The binder, an antibody Fv, covered a mixed surface on large ribosomal subunit protein uL23 from the Microgenomates group. On one side, the target's N-terminal stretch and the end of a helix formed a largely hydrophobic patch. Beside it ran a long C-terminal loop offering charged side chains, aliphatic side chains and exposed backbone.

Target sequence: MIIKRPLVTEKAIAAQAVGKYGFVVDAKATKGQVATEFQTLFGIKPLKVNLLIIKGKVKSNWKTRTPIIRPNFKKAYITLKKDQKIDILTLKNEK

Starting design: VH: QVQLQQPGAELVKPGASVKLSCKASGYPFIFFRMNWVKQRPGQGLEWIGNVFAFNGVANYNEKFKNKATLTVDTSSSTAYMQLSSLTSDDSAFYYCVRLSSNRKSYWGQGTLVTVSA VL: EIVMTQAAPSVPVTPGESVSISCRSSKSLKDSRGGIELNWFLQRPGQSPQLLIYRLSRRASGVPDRFSGSGSETAFTLRTSRVEAEDVGVYYCMQDLQLPYTFGSGTKLELK

All structures and binding changes described here came from a model's predictions, and none was measured. Numbering is sequential along each chain, with binder residues marked VH or VL. Each variant was built on the reference, the best design up to that point, and compared with it.

## Variant 1: VH L99Y + VL R33Y + VL R55S

In the starting design, VH Leu99 grazed target Asp87. VL Arg33 hydrogen-bonded to the backbone of target Lys81 and Gln84, and VL Arg55 to that of Asp83. The variant came out behind in the prediction.

VL Tyr33 bonded instead to the target backbone from Gln16 to Gly19, VL Ser55 had no lasting partner, and VH Tyr99 remained marginal. The new bonds probably did not make up for the arginines' hold on the C-terminal loop.

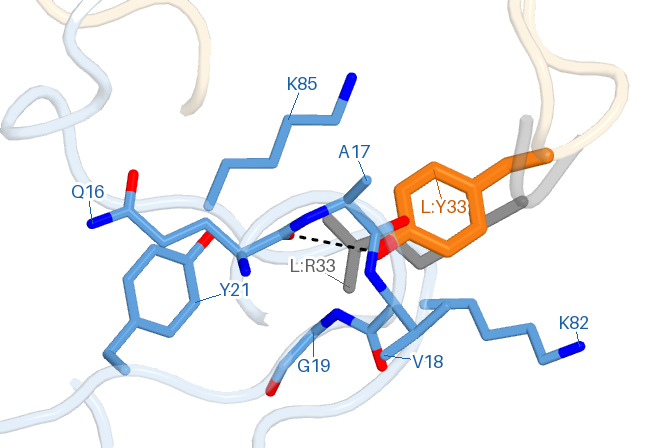
VL R33Y, with the old side chain in gray, the new one in orange, and target residues including Ala17, Val18, Lys82 and Lys85 in blue. Dashes in these pictures mark polar contacts in a single prediction; the text follows the consensus of the predictions, so the two can differ.

## Variant 2: VH F32S + VH F54Y

VH Phe32 rested against target Phe42, while VH Phe54 covered target Arg5, Pro6 and Val8. Computed binding went down.

VH Tyr54 kept the same partners, whereas VH Ser32 left target Phe42 and only brushed Asp87. The cost may have come from a small polar residue replacing a hydrophobic one, or from the added hydroxyl near a nonpolar surface.

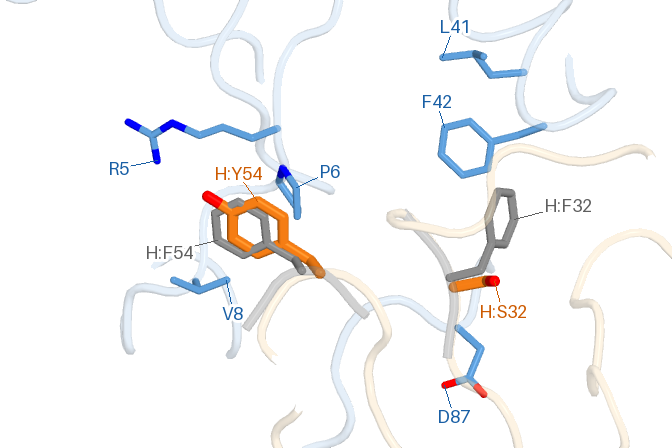
VH F54Y and VH F32S near target Arg5, Pro6, Val8, Phe42 and Asp87.

## Variant 3: VH R33N

VH Arg33 lay against target Leu89 and hydrogen-bonded to the backbone of Ile88. Its replacement was favored by the calculation, and this variant became the reference.

VH Asn33 kept the backbone bond, added a hydrogen bond to target Asp87, and nestled against Asp87 and Ile88. Target Leu89 now met VH Val57. As this was the only mutation, the gain belonged to it, plausibly because a short amide fitted the loop more closely than a long charged side chain.

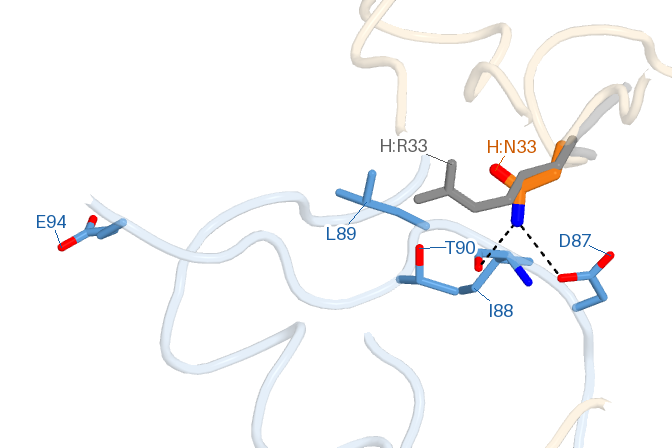
VH R33N beside target Asp87, Ile88, Leu89 and Thr90.

## Variant 4: VH N33Q + VH S101D

VH Asn33 engaged target Asp87 and Ile88, and VH Ser101 hydrogen-bonded to the backbone of target Lys85. The variant was predicted to bind worse.

VH Gln33 still bonded to target Asp87 but traded Ile88 for Thr90, and VH Asp101 lost the backbone bond. Glutamine may have been too long, and aspartate may have been poorly placed near the acidic target Asp87.

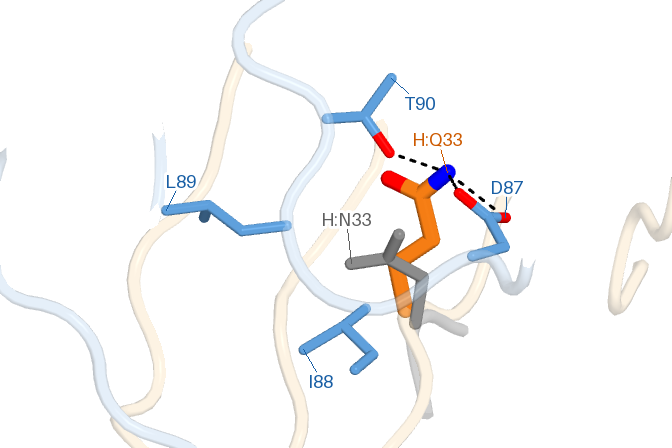
VH N33Q with the target stretch from Asp87 to Thr90.

## Variant 5: VH F54W + VH S101D + VL G34E

VH Phe54 sat on target Arg5, Pro6 and Val8, VH Ser101 bonded to target Lys85, and VL Gly34 just reached target Lys82. The calculation disfavored the combination.

The larger VH Trp54 found no additional partners, and VL Glu34 made no persistent contact. VH Asp101 again lacked serine's backbone bond, making it a likely contributor, although it was never tested alone.

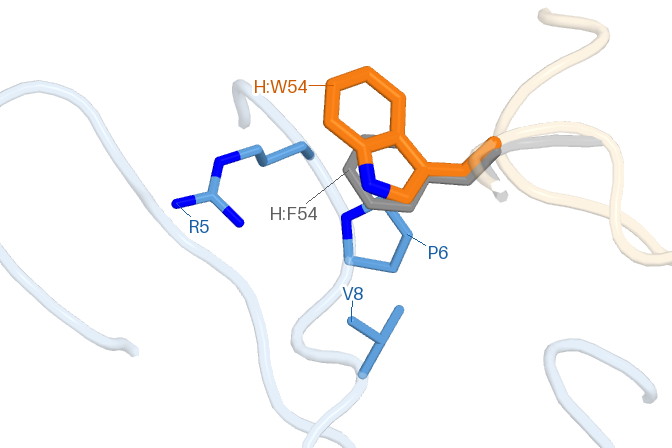
VH F54W against target Arg5, Pro6 and Val8.

## Variant 6: VH F32I + VL G35N + VL R58K

VH Phe32 touched target Phe42, VL Gly35 had no regular partner, and VL Arg58 formed a salt bridge with target Asp83. Computed binding went up, and all three mutations were carried forward.

VL Asn35 hydrogen-bonded to the backbone of target Lys82, and VL Lys58 preserved the salt bridge while lying against Asp83. VH Ile32 itself lost contact, but VH Tyr27 and VH Phe31 both reached target Leu41. The benefit could have come from the new VL bond, a resettled CDR-H1, or both.

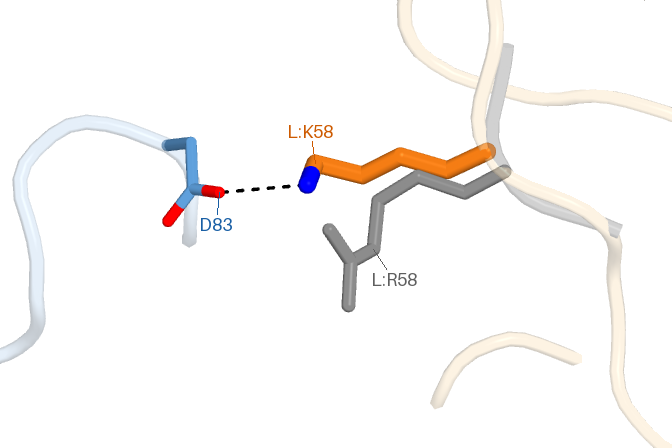
VL R58K next to target Asp83.

## Variant 7: VH N35K + VH F52E + VH F54R

VH Asn35 skimmed target Asp87. VH Phe52 spanned target Pro6, Ile88 and Leu89, alongside VH Phe54 on target Arg5, Pro6 and Val8. The mutations were predicted to be severely damaging.

The model gave no reliable placement for this variant, so new contacts could not be read. Putting charges where two rings had covered hydrophobic surface was the likeliest cause.

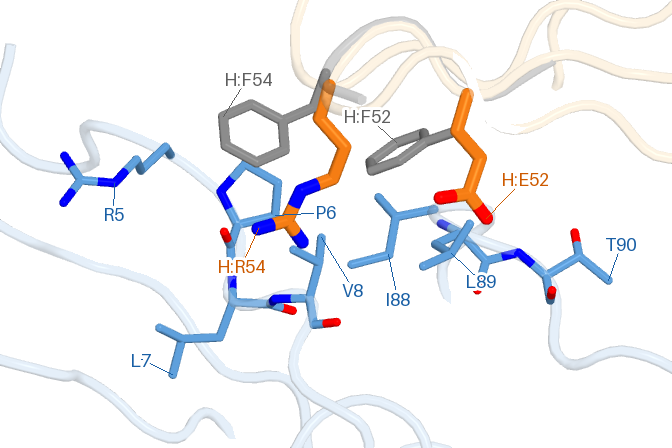
VH F54R and VH F52E, overlaid on the reference's pose, near target Arg5, Pro6, Val8, Ile88 and Leu89.

## Variant 8: VH F31A + VH N55Y

VH Phe31 was lodged among target Ile3, Arg5, Pro6, Phe23, Leu41 and Phe42, while VH Asn55 lightly met target Val8 and Leu89. Computed binding dropped steeply.

VH Ala31 lost that whole cluster, and VH Tyr55 leaned on target Val8. A methyl group cannot fill the space of a phenyl ring, so the uncovered patch probably explained most of the loss.

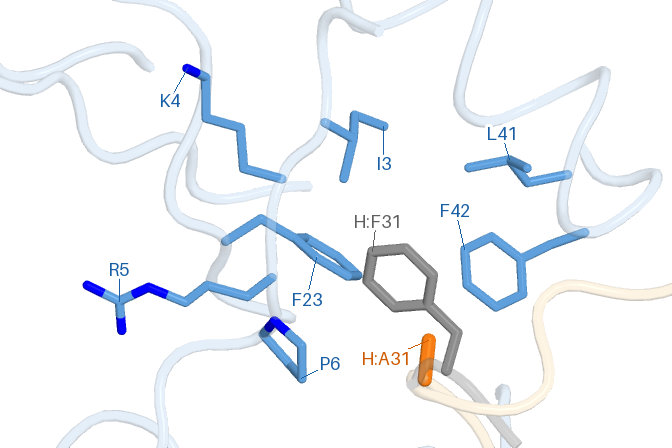
VH F31A amid target Ile3, Arg5, Pro6, Phe23, Leu41 and Phe42.

## Variant 9: VH I30H + VH N59F + VL S32R

VH Ile30 lay along target Arg5. VH Asn59 had faint contact with target Thr90 and Lys92, as did VL Ser32 with target Ala17. This variant finished far behind in the prediction.

VH Phe59 settled on target Thr90 and Lys92, and VL Arg32 stayed peripheral. VH His30, however, disengaged, and VH Tyr27 let go of target Leu41, suggesting that a disturbed CDR-H1 outweighed the added packing.

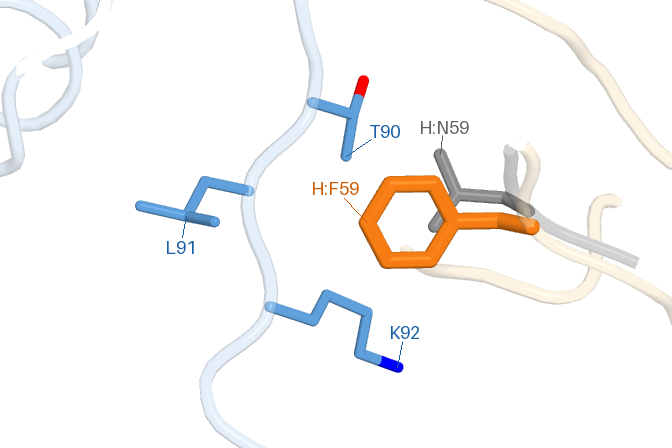
VH N59F by target Thr90, Leu91 and Lys92.

## Variant 10: VH Y27P + VH F31L + VL G34A

VH Tyr27 touched target Leu41 and bonded to its backbone, VH Phe31 filled the hydrophobic patch, and VL Gly34 grazed target Lys82. The result was predicted to bind much worse.

VH Leu31 retained only target Arg5 and Phe42, VH Pro27 scarcely reached Leu41, and VL Ala34 changed little. Hydrophobicity without an aromatic ring's breadth seemed insufficient at VH position 31, though proline may also have distorted the loop.

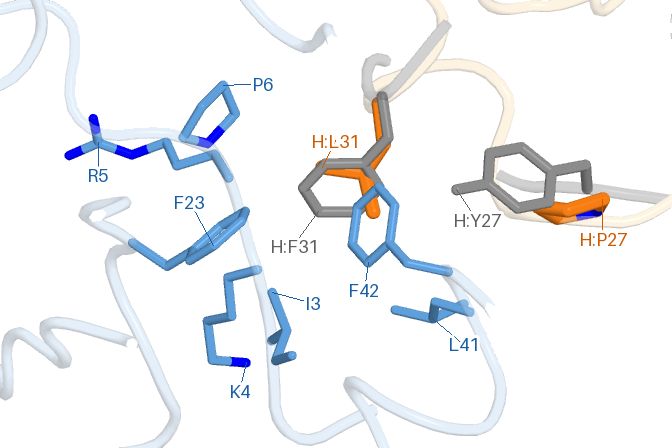
VH F31L and VH Y27P with target Ile3, Arg5, Pro6, Phe23, Leu41 and Phe42.

## Variant 11: VH F31D + VH L99Y + VL R33Y

VH Phe31 occupied the patch around target Phe23, and VH Leu99 bordered target Asp87. VL Arg33 bonded to the backbone of target Lys81, Lys82 and Gln84. The calculation strongly disfavored the variant.

No trustworthy complex emerged. Both tyrosines had appeared in the milder loss of variant 1, which pointed to VH Asp31, a charge facing nonpolar surface, as the probable main cause.

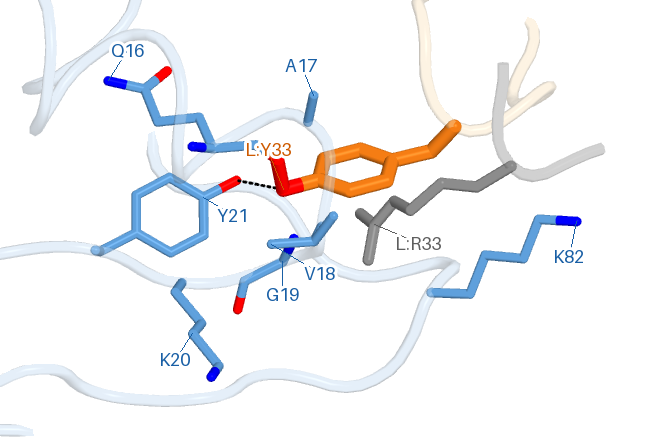
VL R33Y near target Gln16 through Tyr21 and Lys82.

## Variant 12: VH L99P + VL N35T

VH Leu99 made only glancing contact with target Asp87, and VL Asn35 bonded to the backbone of target Lys82. Computed binding fell sharply.

VL Thr35 kept that bond and VH Pro99 pressed against target Asp87, so the local contacts did not explain the result. Farther away, VH Tyr27 lost target Leu41 and VH Ile30 lost target Arg5. Proline may have reshaped the base of CDR-H3 and shifted the neighboring CDR-H1.

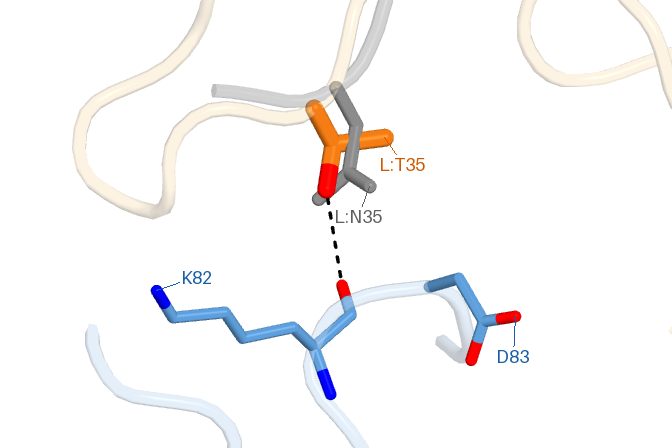
VL N35T beside target Lys82 and Asp83.

## Variant 13: VH R98K + VL D96H

VH Arg98 brushed target Leu41, and VL Asp96 formed a salt bridge with target Lys85. The pair was predicted to be tolerated, with essentially no change, and the reference was retained.

VH Lys98 had no stable contact, and VL His96 only skirted target Lys85 and Asp87. The salt bridge appeared dispensable, perhaps because VL Glu37 could also pair with that lysine.

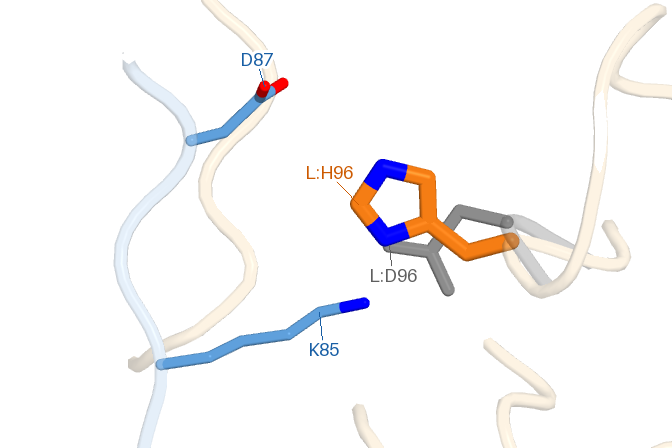
VL D96H with target Lys85 and Asp87.

## Variant 14: VH N55D + VH S101G

VH Asn55 sat at the fringe of target Val8 and Leu89, and VH Ser101 by now only grazed target Lys85 and Ile86. The variant came out ahead in the prediction and became the reference.

Both new residues remained marginal, but VH Ser100 gained a backbone-to-backbone hydrogen bond with target Asp87. VH Asn102 also bonded to the backbone of target Phe42, and VH Asn50 to target Thr90. Glycine's flexibility may have let CDR-H3 settle closer, although a contribution from VH Asp55 could not be excluded.

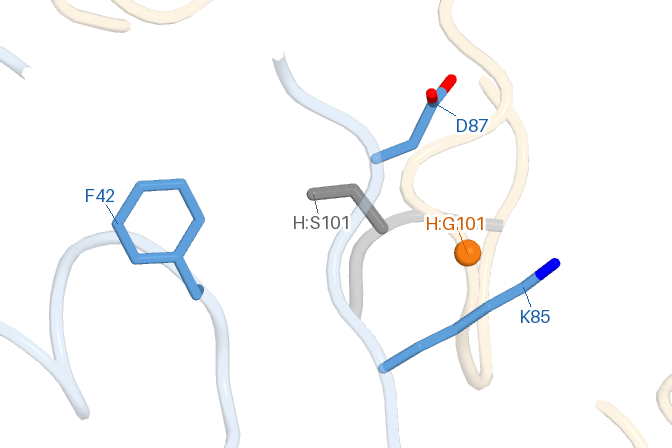
VH S101G near target Phe42, Lys85 and Asp87.

## Variant 15: VH R98K + VL R55S

VH Arg98 lightly touched target Leu41 and Phe42. VL Arg55 lay across target Asp83 and Lys85, bonding to the Asp83 backbone. The pair was predicted to be damaging.

Neither replacement held on to the target, and the bond between VH Ser100 and target Asp87 disappeared. Since VH R98K had been tolerated in variant 13 and VL R55S had featured in the loss of variant 1, the short serine was the likelier cause.

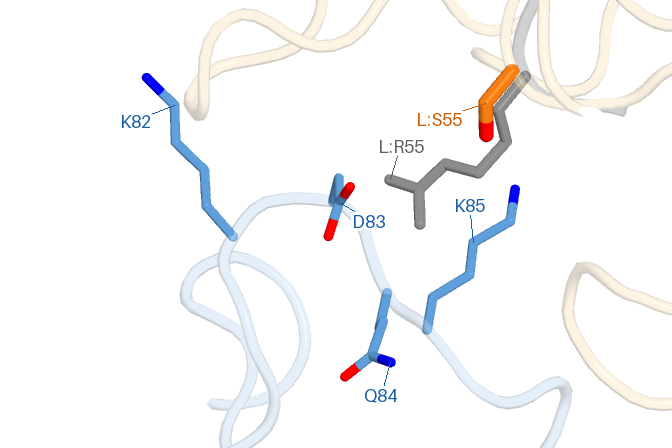
VL R55S alongside target Lys82, Asp83, Gln84 and Lys85.

## The final design

Variant 14 was the best overall and was predicted to bind far better than the start. It carried VH F32I + VH R33N + VH N55D + VH S101G + VL G35N + VL R58K.

Final design: VH: QVQLQQPGAELVKPGASVKLSCKASGYPFIFINMNWVKQRPGQGLEWIGNVFAFDGVANYNEKFKNKATLTVDTSSSTAYMQLSSLTSDDSAFYYCVRLSGNRKSYWGQGTLVTVSA VL: EIVMTQAAPSVPVTPGESVSISCRSSKSLKDSRGNIELNWFLQRPGQSPQLLIYRLSKRASGVPDRFSGSGSETAFTLRTSRVEAEDVGVYYCMQDLQLPYTFGSGTKLELK

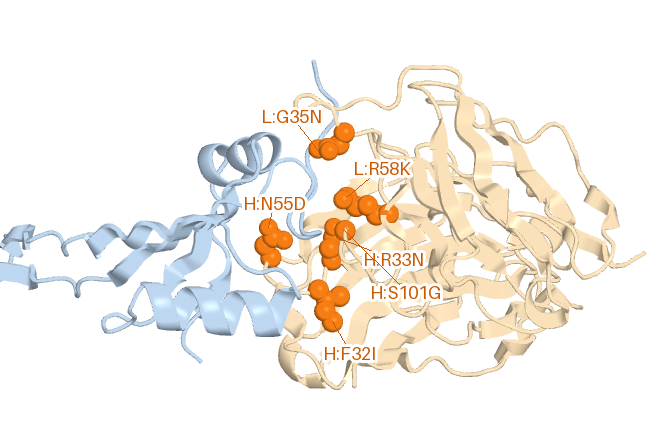
The whole final complex, with the target in pale blue, the binder in pale orange, and side chains that differ from the start as orange spheres.

## What this target wanted

The predictions favored an aromatic core, with VH Phe31 in the patch around target Phe23, Leu41 and Phe42, and VH Phe52 and Phe54 around target Pro6. VH Tyr27 and Ile30 flanked this core, and their contacts were often missing after large predicted losses.

Along the target's C-terminal loop, the calculation favored hydrogen bonding at the appropriate reach. A short amide at VH position 33, facing target Asp87, was the only gain isolated by a single mutation. VL Arg33, Asn35 and Arg55 held the target backbone between Lys81 and Gln84, while a positive charge at VL position 58 paired with target Asp83. VH Ile32 and Gly101 were favored in combinations and probably acted through loop shape, if they contributed.

The predictions argued against shrinking or charging the core aromatics, shortening VL Arg55, and placing aspartate at VH position 101 or proline at VH positions 27 and 99. Each of these cautions was inferred from variants carrying several mutations.